The binder covered a mostly helical surface of the target, an EthD domain-containing protein from Chloroflexota, together with a neighbouring loop. This surface mixed small nonpolar side chains and a tyrosine with polar and charged groups. The binder was a nanobody (VHH) of 119 residues, numbered here sequentially along the chain and not by an antibody convention. All structures and outcomes came from computed predictions, and none from measurement.

Target sequence: MQKLVFVLQLRDDMGREEALRYWREAHGPIACKLPGLKKYVQDHATAALEGDLQFGGVAELWFDSREALESALASPEWRATLADVPNFAVLERSWGALVDEVAVV

Starting nanobody sequence: QVQLVESGGGLVQAGGSLRLSCTASGRTSDIFDMAWFRQAPGKEREFLATVNYDDDTTYYMDSVKGRFTISRDKGKNTVYLQMDSLKPEDTAVYYCTANLIEEPGKSYWGQGTQVTVSS

Computed backbone of the complex, before any changes:
């Protein structure tokens, strides 16, 4: 399995509950159309361990192979996923990475 | 580049209706979706509704679901917001937005149209 992680910064001018609901209910179905997507999880941040919350949450996306992931990132469905982001988040202050998922336990 | 022009705002009594229009011009073939936001004085900007240009799927925030309807005229690059059962709390500047496939992360905004609902 290959994994993409995306840390989202929510819009400052939108209520946090509204933005997270949009992410779950409207954005989620768009992202689910990605070719080769095997699993999709949204981690909605609920509380900071210290201070104020610094981000809205984390998207986690799994693919069978690096080739499948790279094909998804080249797809029109990926471009649509990114195009929808401004309705609830700030893409330029968000970031993503391809990761190796290492199970320690 | 896309330009958005809203129209149809005005003064209406509570319980009344208005239809807002937003016409897009420029690189309209690149539009992924169009949406409506509003902002009342001293309040945060509020997302209301969106329509996806690919399959005409719509999404509404709970605050307006059942009262507001988003629709579009594909031939005119125009999106509508039908607002029914208006309340004084709906008083705001209403903005149309567009997101483009080839410019991810960038939203285009109209200048806004004022809606005032009197009690």
């Amino acid at each position: 399995m290959q994994k993409l992680v995306f840390v989202l910064q929510l819009r400052d001018d939108m209520g946090r509950e509204e933005a997270l609901r949009y992410w779950r209910e409207a954005h989620g179905p768009i992202a689910c159309k990605l070719p080769g997507l095997k699993k999709y999880v949204q981690d909605h941040a609920t509380a900071a361990l210290e201070g104020d919350l610094q981000f809205g949450g984390v998207a986690e996306l799994w693919f069978d192979s690096r080739e499948a992931l790279e094909s998804a990132l080249a797809s029109p469905e990926w471009r649509a996923t990114l195009a929808d982001v401004p309705n609830f988040a700030v893409l330029e202050r968000s970031w993503g990475a391809l990761v190796d998922e290492v199970a320690v336990v | 580049q896309v330009q958005l022009v809203e129209s149809g705002g005005g003064l209406v009594q509570a319980g009344g209706s208005l239809r807002l229009s937003c016409t897009a011009s420029g690189r309209t073939s690149d539009i992924f979706d169009m949406a409506w936001f509003r902002q009342a004085p001293g309040k945060e900007r509020e997302f209301l509704a969106t329509v996806n240009y690919d399959d005409d799927t719509t999404y509404y925030m709970d605050s307006v679901k059942g009262r507001f309807t988003i629709s579009r005229d594909k031939g005119k690059n125009t999106v509508y917001l039908q607002m029914d059962s208006l309340k004084p709390e709906d008083t705001a500047v209403y903005y149309c937005t567009a997101n483009l496939i080839e410019e991810p992360g960038k939203s285009y905004w109209g200048q806004g149209t004022q809606v005032t609902v009197s009690s």

In the starting design, the nanobody's CDR1 loop lay against target I30, A80, A83, D84 and N87, while CDR2 met target Y22, A26 and K33. CDR3 followed the target stretch from R79 to N87, and framework residues reached the region from R11 to Y22.

Trial 1 made the swap L100M in CDR3, where the leucine only grazed target A83. The result was a large predicted loss, and the starting design was kept. The variant could not be placed reliably on the target, and so marginal a contact did not explain the size of the effect.

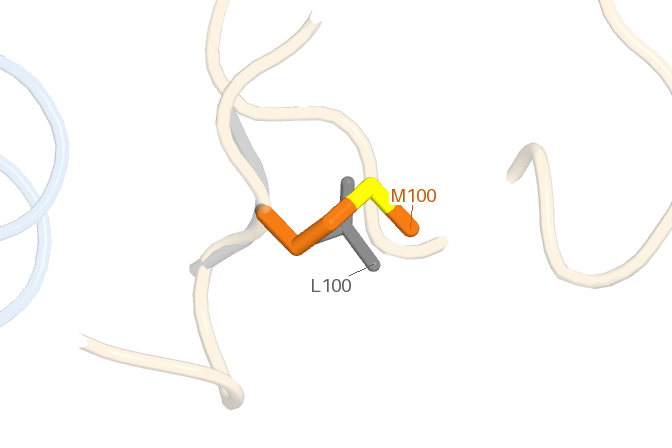
L100M is laid onto the earlier design's pose with the old side chain gray and the new one orange; target residues, blue in these close-ups, are too distant to appear. Each close-up shows one of several predicted models, with close polar atoms joined by dashes; only those that persist from model to model count as bonds in the text.

Trial 2 introduced D33R in CDR1. The aspartate hydrogen-bonded to target N87 and sat close to the like charge of target D84. The swap was predicted to be damaging and was dropped. The arginine packed against D84, formed a salt bridge with it and hydrogen-bonded to target Y22, but the bond to N87 was gone. Complementary charge was evidently not enough, perhaps because so long a side chain was difficult to accommodate.

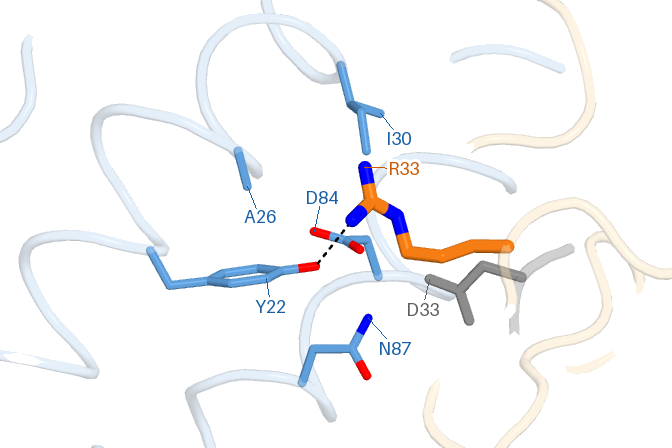
D33R is shown with target Y22, A26, I30, D84 and N87.

In trial 3, G105S added a small side chain to a CDR3 glycine that lightly touched target L82, P86 and L91. A large predicted loss followed, and the glycine stayed. No dependable binding arrangement emerged. Glycine permits close approaches and backbone angles that other residues disfavor, and the loop may have needed either.

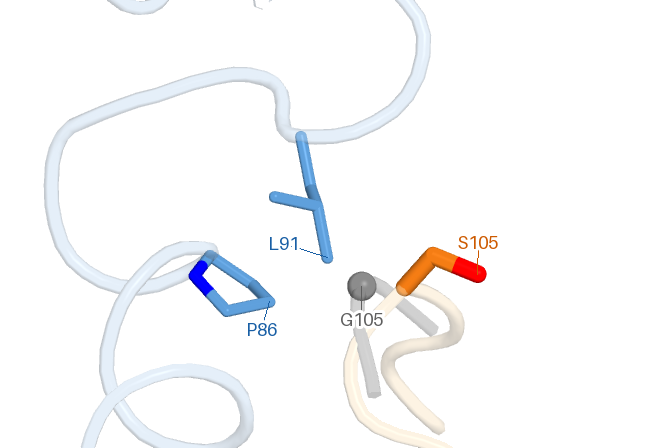
G105S is laid onto the earlier design's pose beside target P86 and L91.

Trial 4 tested D55P in CDR2, replacing an aspartate that formed a salt bridge with target K33. This was predicted to be severely damaging and was not kept. The modelled position of the nanobody became uncertain. Proline both removed the charge and restricted the backbone, so the lost salt bridge, an altered loop or both could have been responsible.

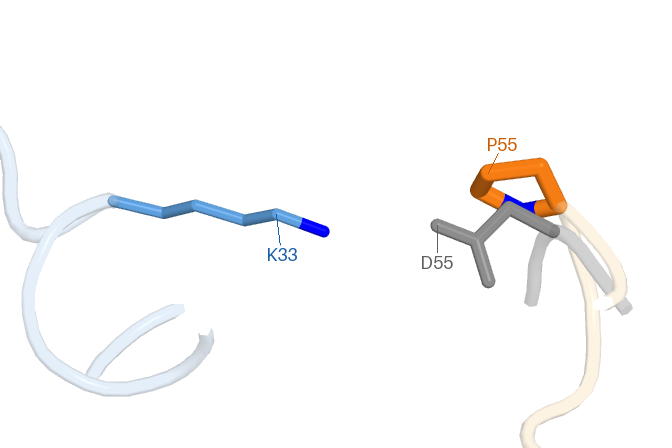
D55P is laid onto the earlier design's pose beside target K33.

Trial 5 made the swap G105E at the glycine bordering target L82, P86 and L91. It was discarded as a large predicted loss. The complex had no well-defined arrangement. Repulsion from nearby target E92 was conceivable, but neutral serine had also fared badly, which pointed more toward the loss of glycine itself.

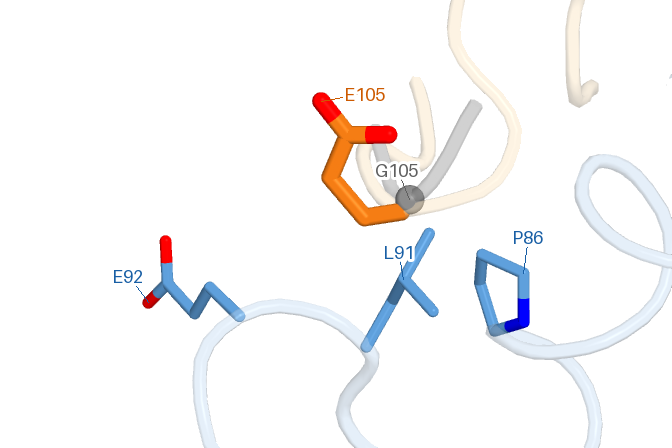
G105E is overlaid on the earlier design's pose with target P86, L91 and E92.

In trial 6, Y59F removed the hydroxyl from a CDR2 tyrosine that rested against target Y22 and A26. The swap was predicted to be tolerated, with no clear change, so the starting design remained the best design so far. The phenylalanine kept both contacts and also met target E25, suggesting that the ring did most of the work.

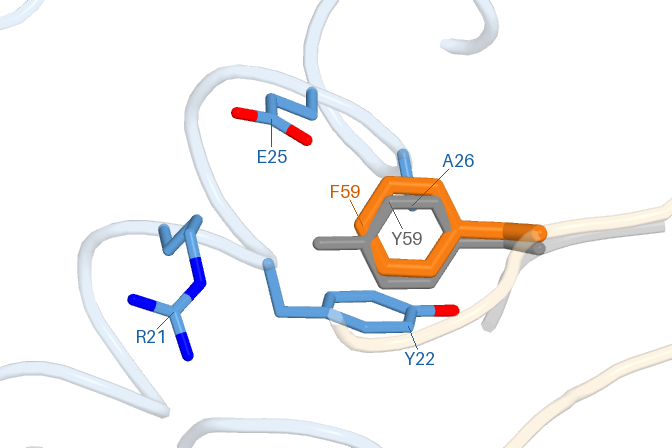
Y59F is shown with target R21, Y22, E25 and A26.

Trial 7 introduced G105D, placing a short acidic side chain where the glycine had brushed target L82, P86 and L91. The predicted loss was large, and the swap was dropped. The variant had no reliable placement. Since serine, glutamate and aspartate behaved alike, the position probably had little room for a side chain or required glycine's backbone freedom.

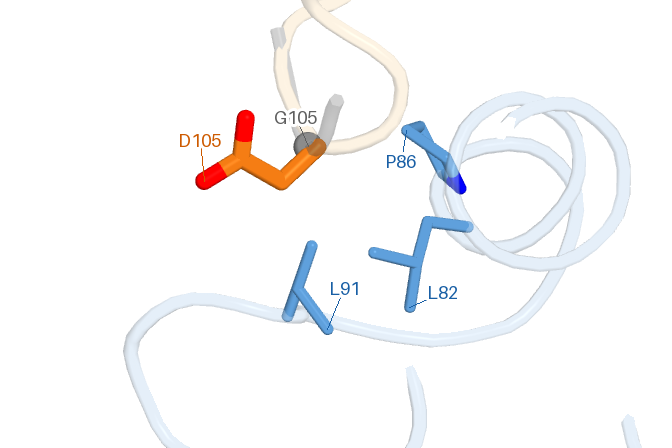
G105D is overlaid on the earlier design's pose with target L82, P86 and L91.

Trial 8 tested N99F in CDR3, where the asparagine hydrogen-bonded to target N87. Phenylalanine was predicted to be highly damaging and was not adopted. The model was too uncertain to assign new contacts. A bulky nonpolar ring could not replace the amide's hydrogen bond and may also have crowded the target helix.

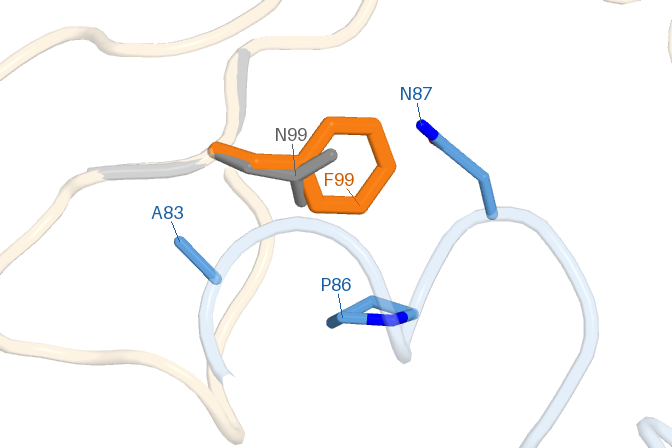
N99F is laid onto the earlier design's pose near target A83, P86 and N87.

In trial 9, Y59H put a smaller, more polar ring in place of the tyrosine lying against target Y22 and A26. The predicted outcome was essentially neutral, and the tyrosine was retained. Like phenylalanine, histidine packed against target Y22, E25 and A26, which supported the idea that several flat rings could serve here.

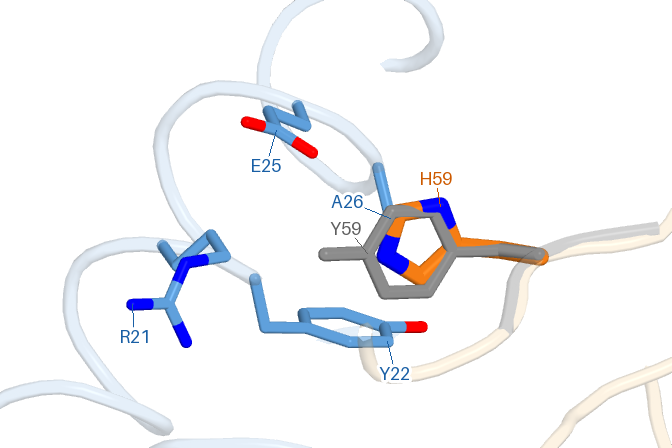
Y59H is shown with target R21, Y22, E25 and A26.

Trial 10 made the swap N52I in CDR2, at an asparagine in faint contact with target I30. It gave a predicted gain and became the best design so far. The isoleucine also only grazed I30, and binder F32 lost its packing against that residue. A nonpolar side chain may have suited this nonpolar neighbour better than an amide, but the contacts did not clearly account for the gain.

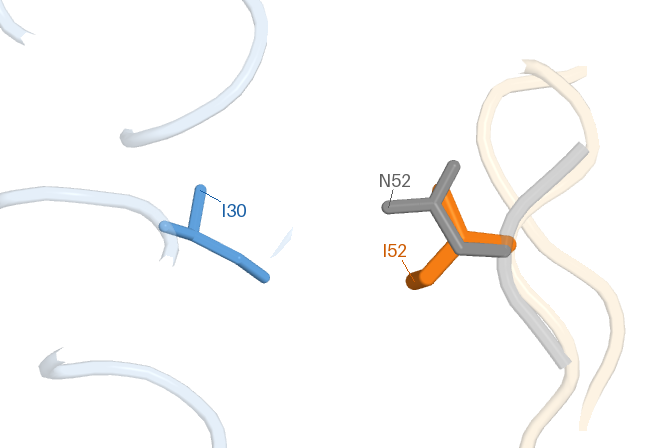
N52I is shown beside target I30.

Trial 11 added Y59R to the design carrying I52. In that design the tyrosine packed against target Y22, E25 and A26 and hydrogen-bonded to E25. The swap brought a large predicted loss and was set aside. Although arginine could in principle have paired with E25, no trustworthy arrangement was found. Its flexible, charged side chain probably could not supply the packing shared by the three aromatic residues.

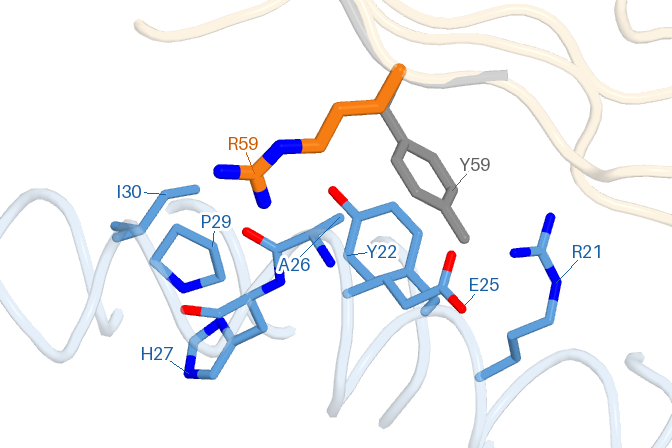
Y59R is overlaid on the earlier design's pose among target residues including R21, Y22, E25 and A26.

In trial 12, P104E replaced a CDR3 proline that sat against target L82. Glutamate was predicted to be strongly damaging, so the proline stayed. The nanobody's placement was left unresolved. The swap probably put a charge against a nonpolar patch while loosening the loop immediately before binder G105.

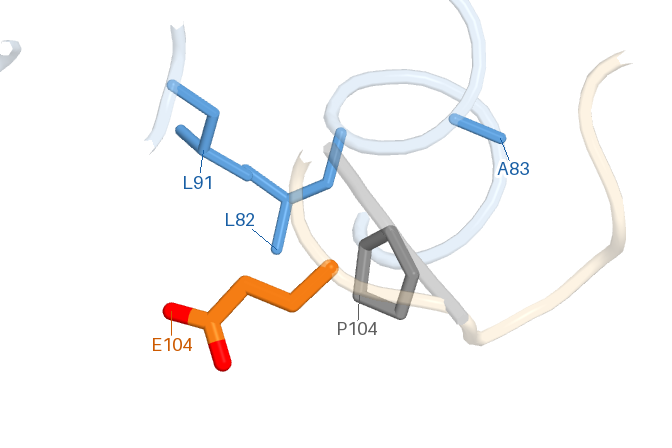
P104E is laid onto the earlier design's pose near target L82, A83 and L91.

Trial 13 introduced D33N, exchanging the aspartate that bonded to target N87 and lay near target D84 for its neutral amide. This was predicted to be advantageous, and it joined N52I in the best design so far. The asparagine hydrogen-bonded to D84. Elsewhere, binder F32 and I52 gained packing against target I30, as did binder I101 against target A80, while F32 lost its contact with D84. The likely benefit was that a repulsion became a hydrogen bond without the added bulk of arginine.

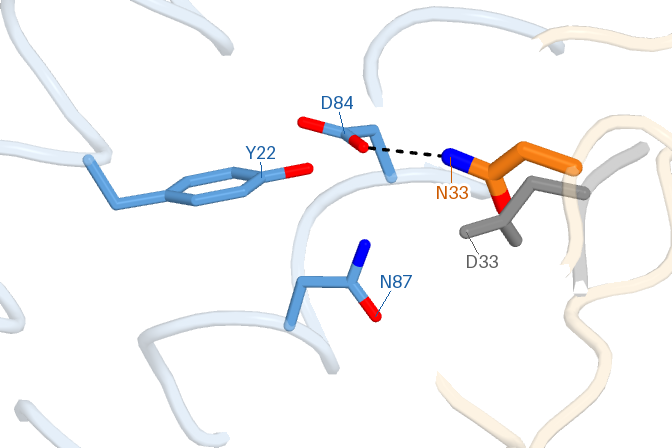
D33N is shown with target Y22, D84 and N87.

In trial 14, N99Q lengthened by one methylene group the asparagine that then packed against target P86 and hydrogen-bonded to target N87. The outcome was a large predicted loss, and the swap was not carried forward. The glutamine lay against target A83 and P86 but made no bond to N87. Together with N99F, this suggested that the position needed a hydrogen-bonding group at just the reach of asparagine.

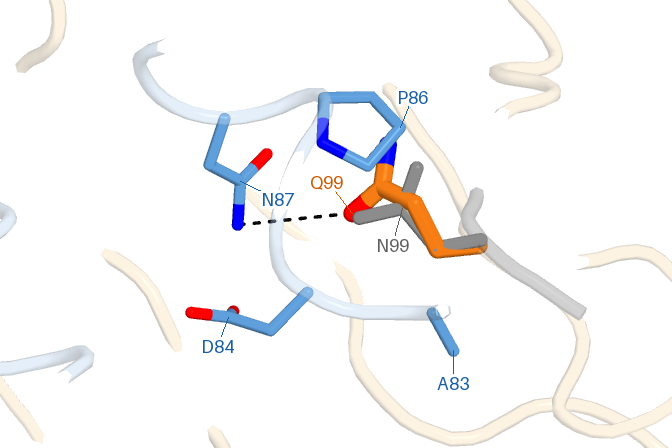
N99Q is shown with target A83, D84, P86 and N87.

Trial 15 tested N33S, shortening the side chain that hydrogen-bonded to target D84. Serine was predicted to be damaging, and the asparagine was kept. The new residue made only a glancing contact with target N87, although binder F32 regained its packing against D84. The hydroxyl was probably held too close to the backbone to reproduce the amide's bond.

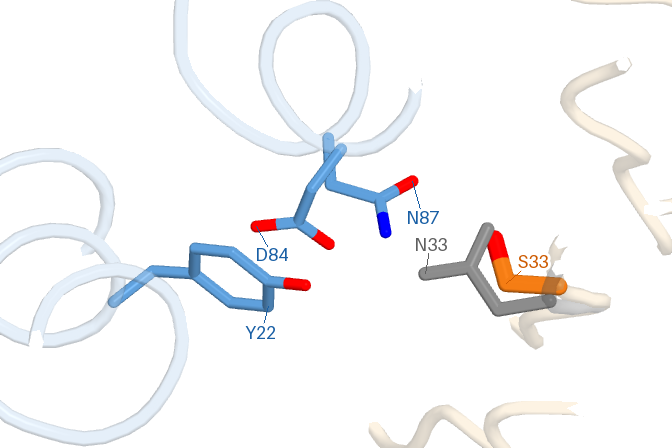
N33S is shown with target Y22, D84 and N87.

Trial 16 made the swap T50H in CDR2, where the threonine packed against target Y22. A predicted gain resulted, and the best design so far now carried H50 alongside N33 and I52. The histidine hydrogen-bonded to Y22. In the framework, binder E44 took over from F47 in contacting target M14, and F47 gained a backbone hydrogen bond to target E18. Binder N99 lost its packing against target P86. The bond to Y22 was a plausible source of the gain, possibly helped by the framework adjustment.

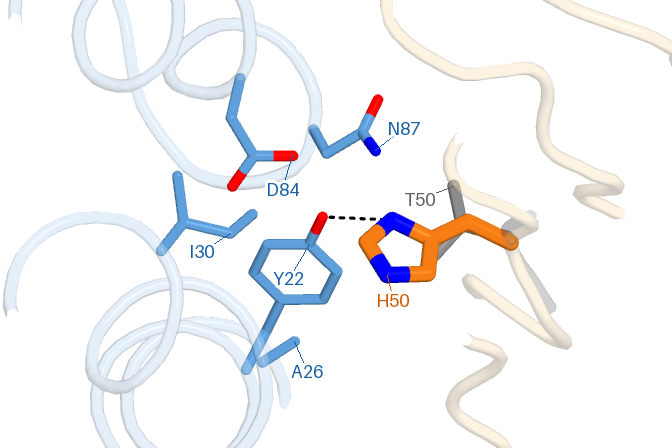
T50H is shown with target Y22, A26, I30, D84 and N87.

In trial 17, N33L replaced the asparagine bonded to target D84 with a nonpolar residue of similar size. The swap produced a predicted loss and was dropped. The leucine rested against D84 without a hydrogen bond. Binder N99 gained a bond to the backbone of target A83, while binder F32 lost its packing against that residue. Across the residues tried at position 33, the favored combination appeared to be modest size and a neutral donor able to reach D84.

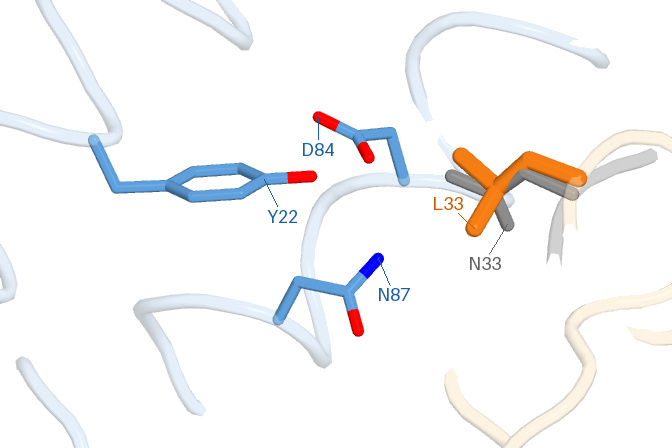
N33L is shown with target Y22, D84 and N87.

Trial 18 introduced I52A, trimming the isoleucine that by then packed against target I30. It was predicted to be very damaging, and the isoleucine was retained. The alanine kept no consistent contact with the target. Given the earlier gain over asparagine, the position seemed to need both nonpolar character and enough bulk to reach I30.

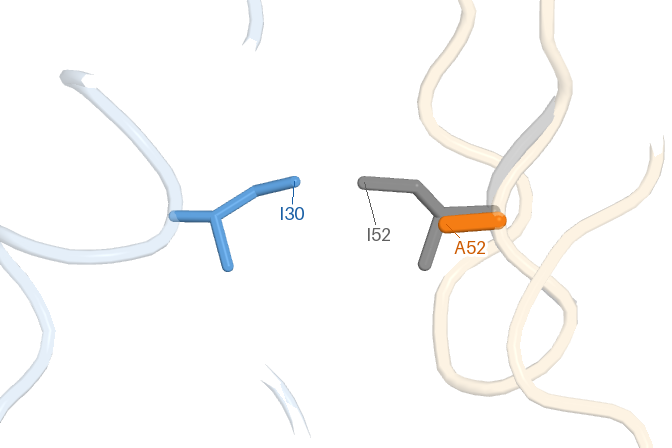
I52A is shown beside target I30.

The best design overall combined N52I, D33N and T50H. It represented a large predicted gain over the starting nanobody, and its interface was modelled with confidence.

Final nanobody sequence: QVQLVESGGGLVQAGGSLRLSCTASGRTSDIFNMAWFRQAPGKEREFLAHVIYDDDTTYYMDSVKGRFTISRDKGKNTVYLQMDSLKPEDTAVYYCTANLIEEPGKSYWGQGTQVTVSS

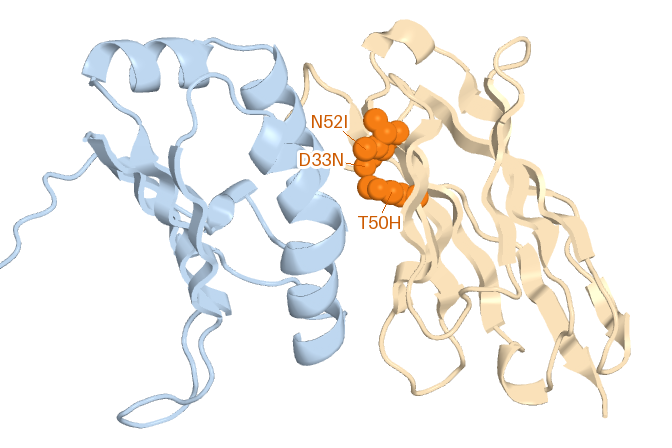
The whole final complex is shown with the target pale blue, the binder pale orange and the side chains changed by D33N, T50H and N52I as orange spheres.

Against this target, the predictions favored well-matched hydrogen bonds next to nonpolar packing. The preferred binder had asparagine at position 33 for target D84, asparagine at 99 for target N87 and histidine at 50 for target Y22. It had a sizeable nonpolar residue, isoleucine, at 52 against target I30, and an aromatic ring at 59 over target Y22, E25 and A26, where tyrosine, phenylalanine and histidine were comparable. The predictions also favored keeping binder D55 opposite target K33 and leaving L100, P104 and G105 intact in CDR3. Binder F32, the framework contacts and the salt bridges from binder R45, D62 and E102 to target D13, R21 and R79, respectively, also formed part of the modelled interface, but those positions were never varied.

The predictions disfavored an acid facing target D84, and arginine, serine and leucine were poor alternatives there as well. They also weighed against enlarging binder residue 99, shrinking residue 52, placing arginine at 59 or proline at 55, and adding a side chain at 105. Neither a new salt bridge nor a chemically conservative swap was enough by itself to improve predicted binding.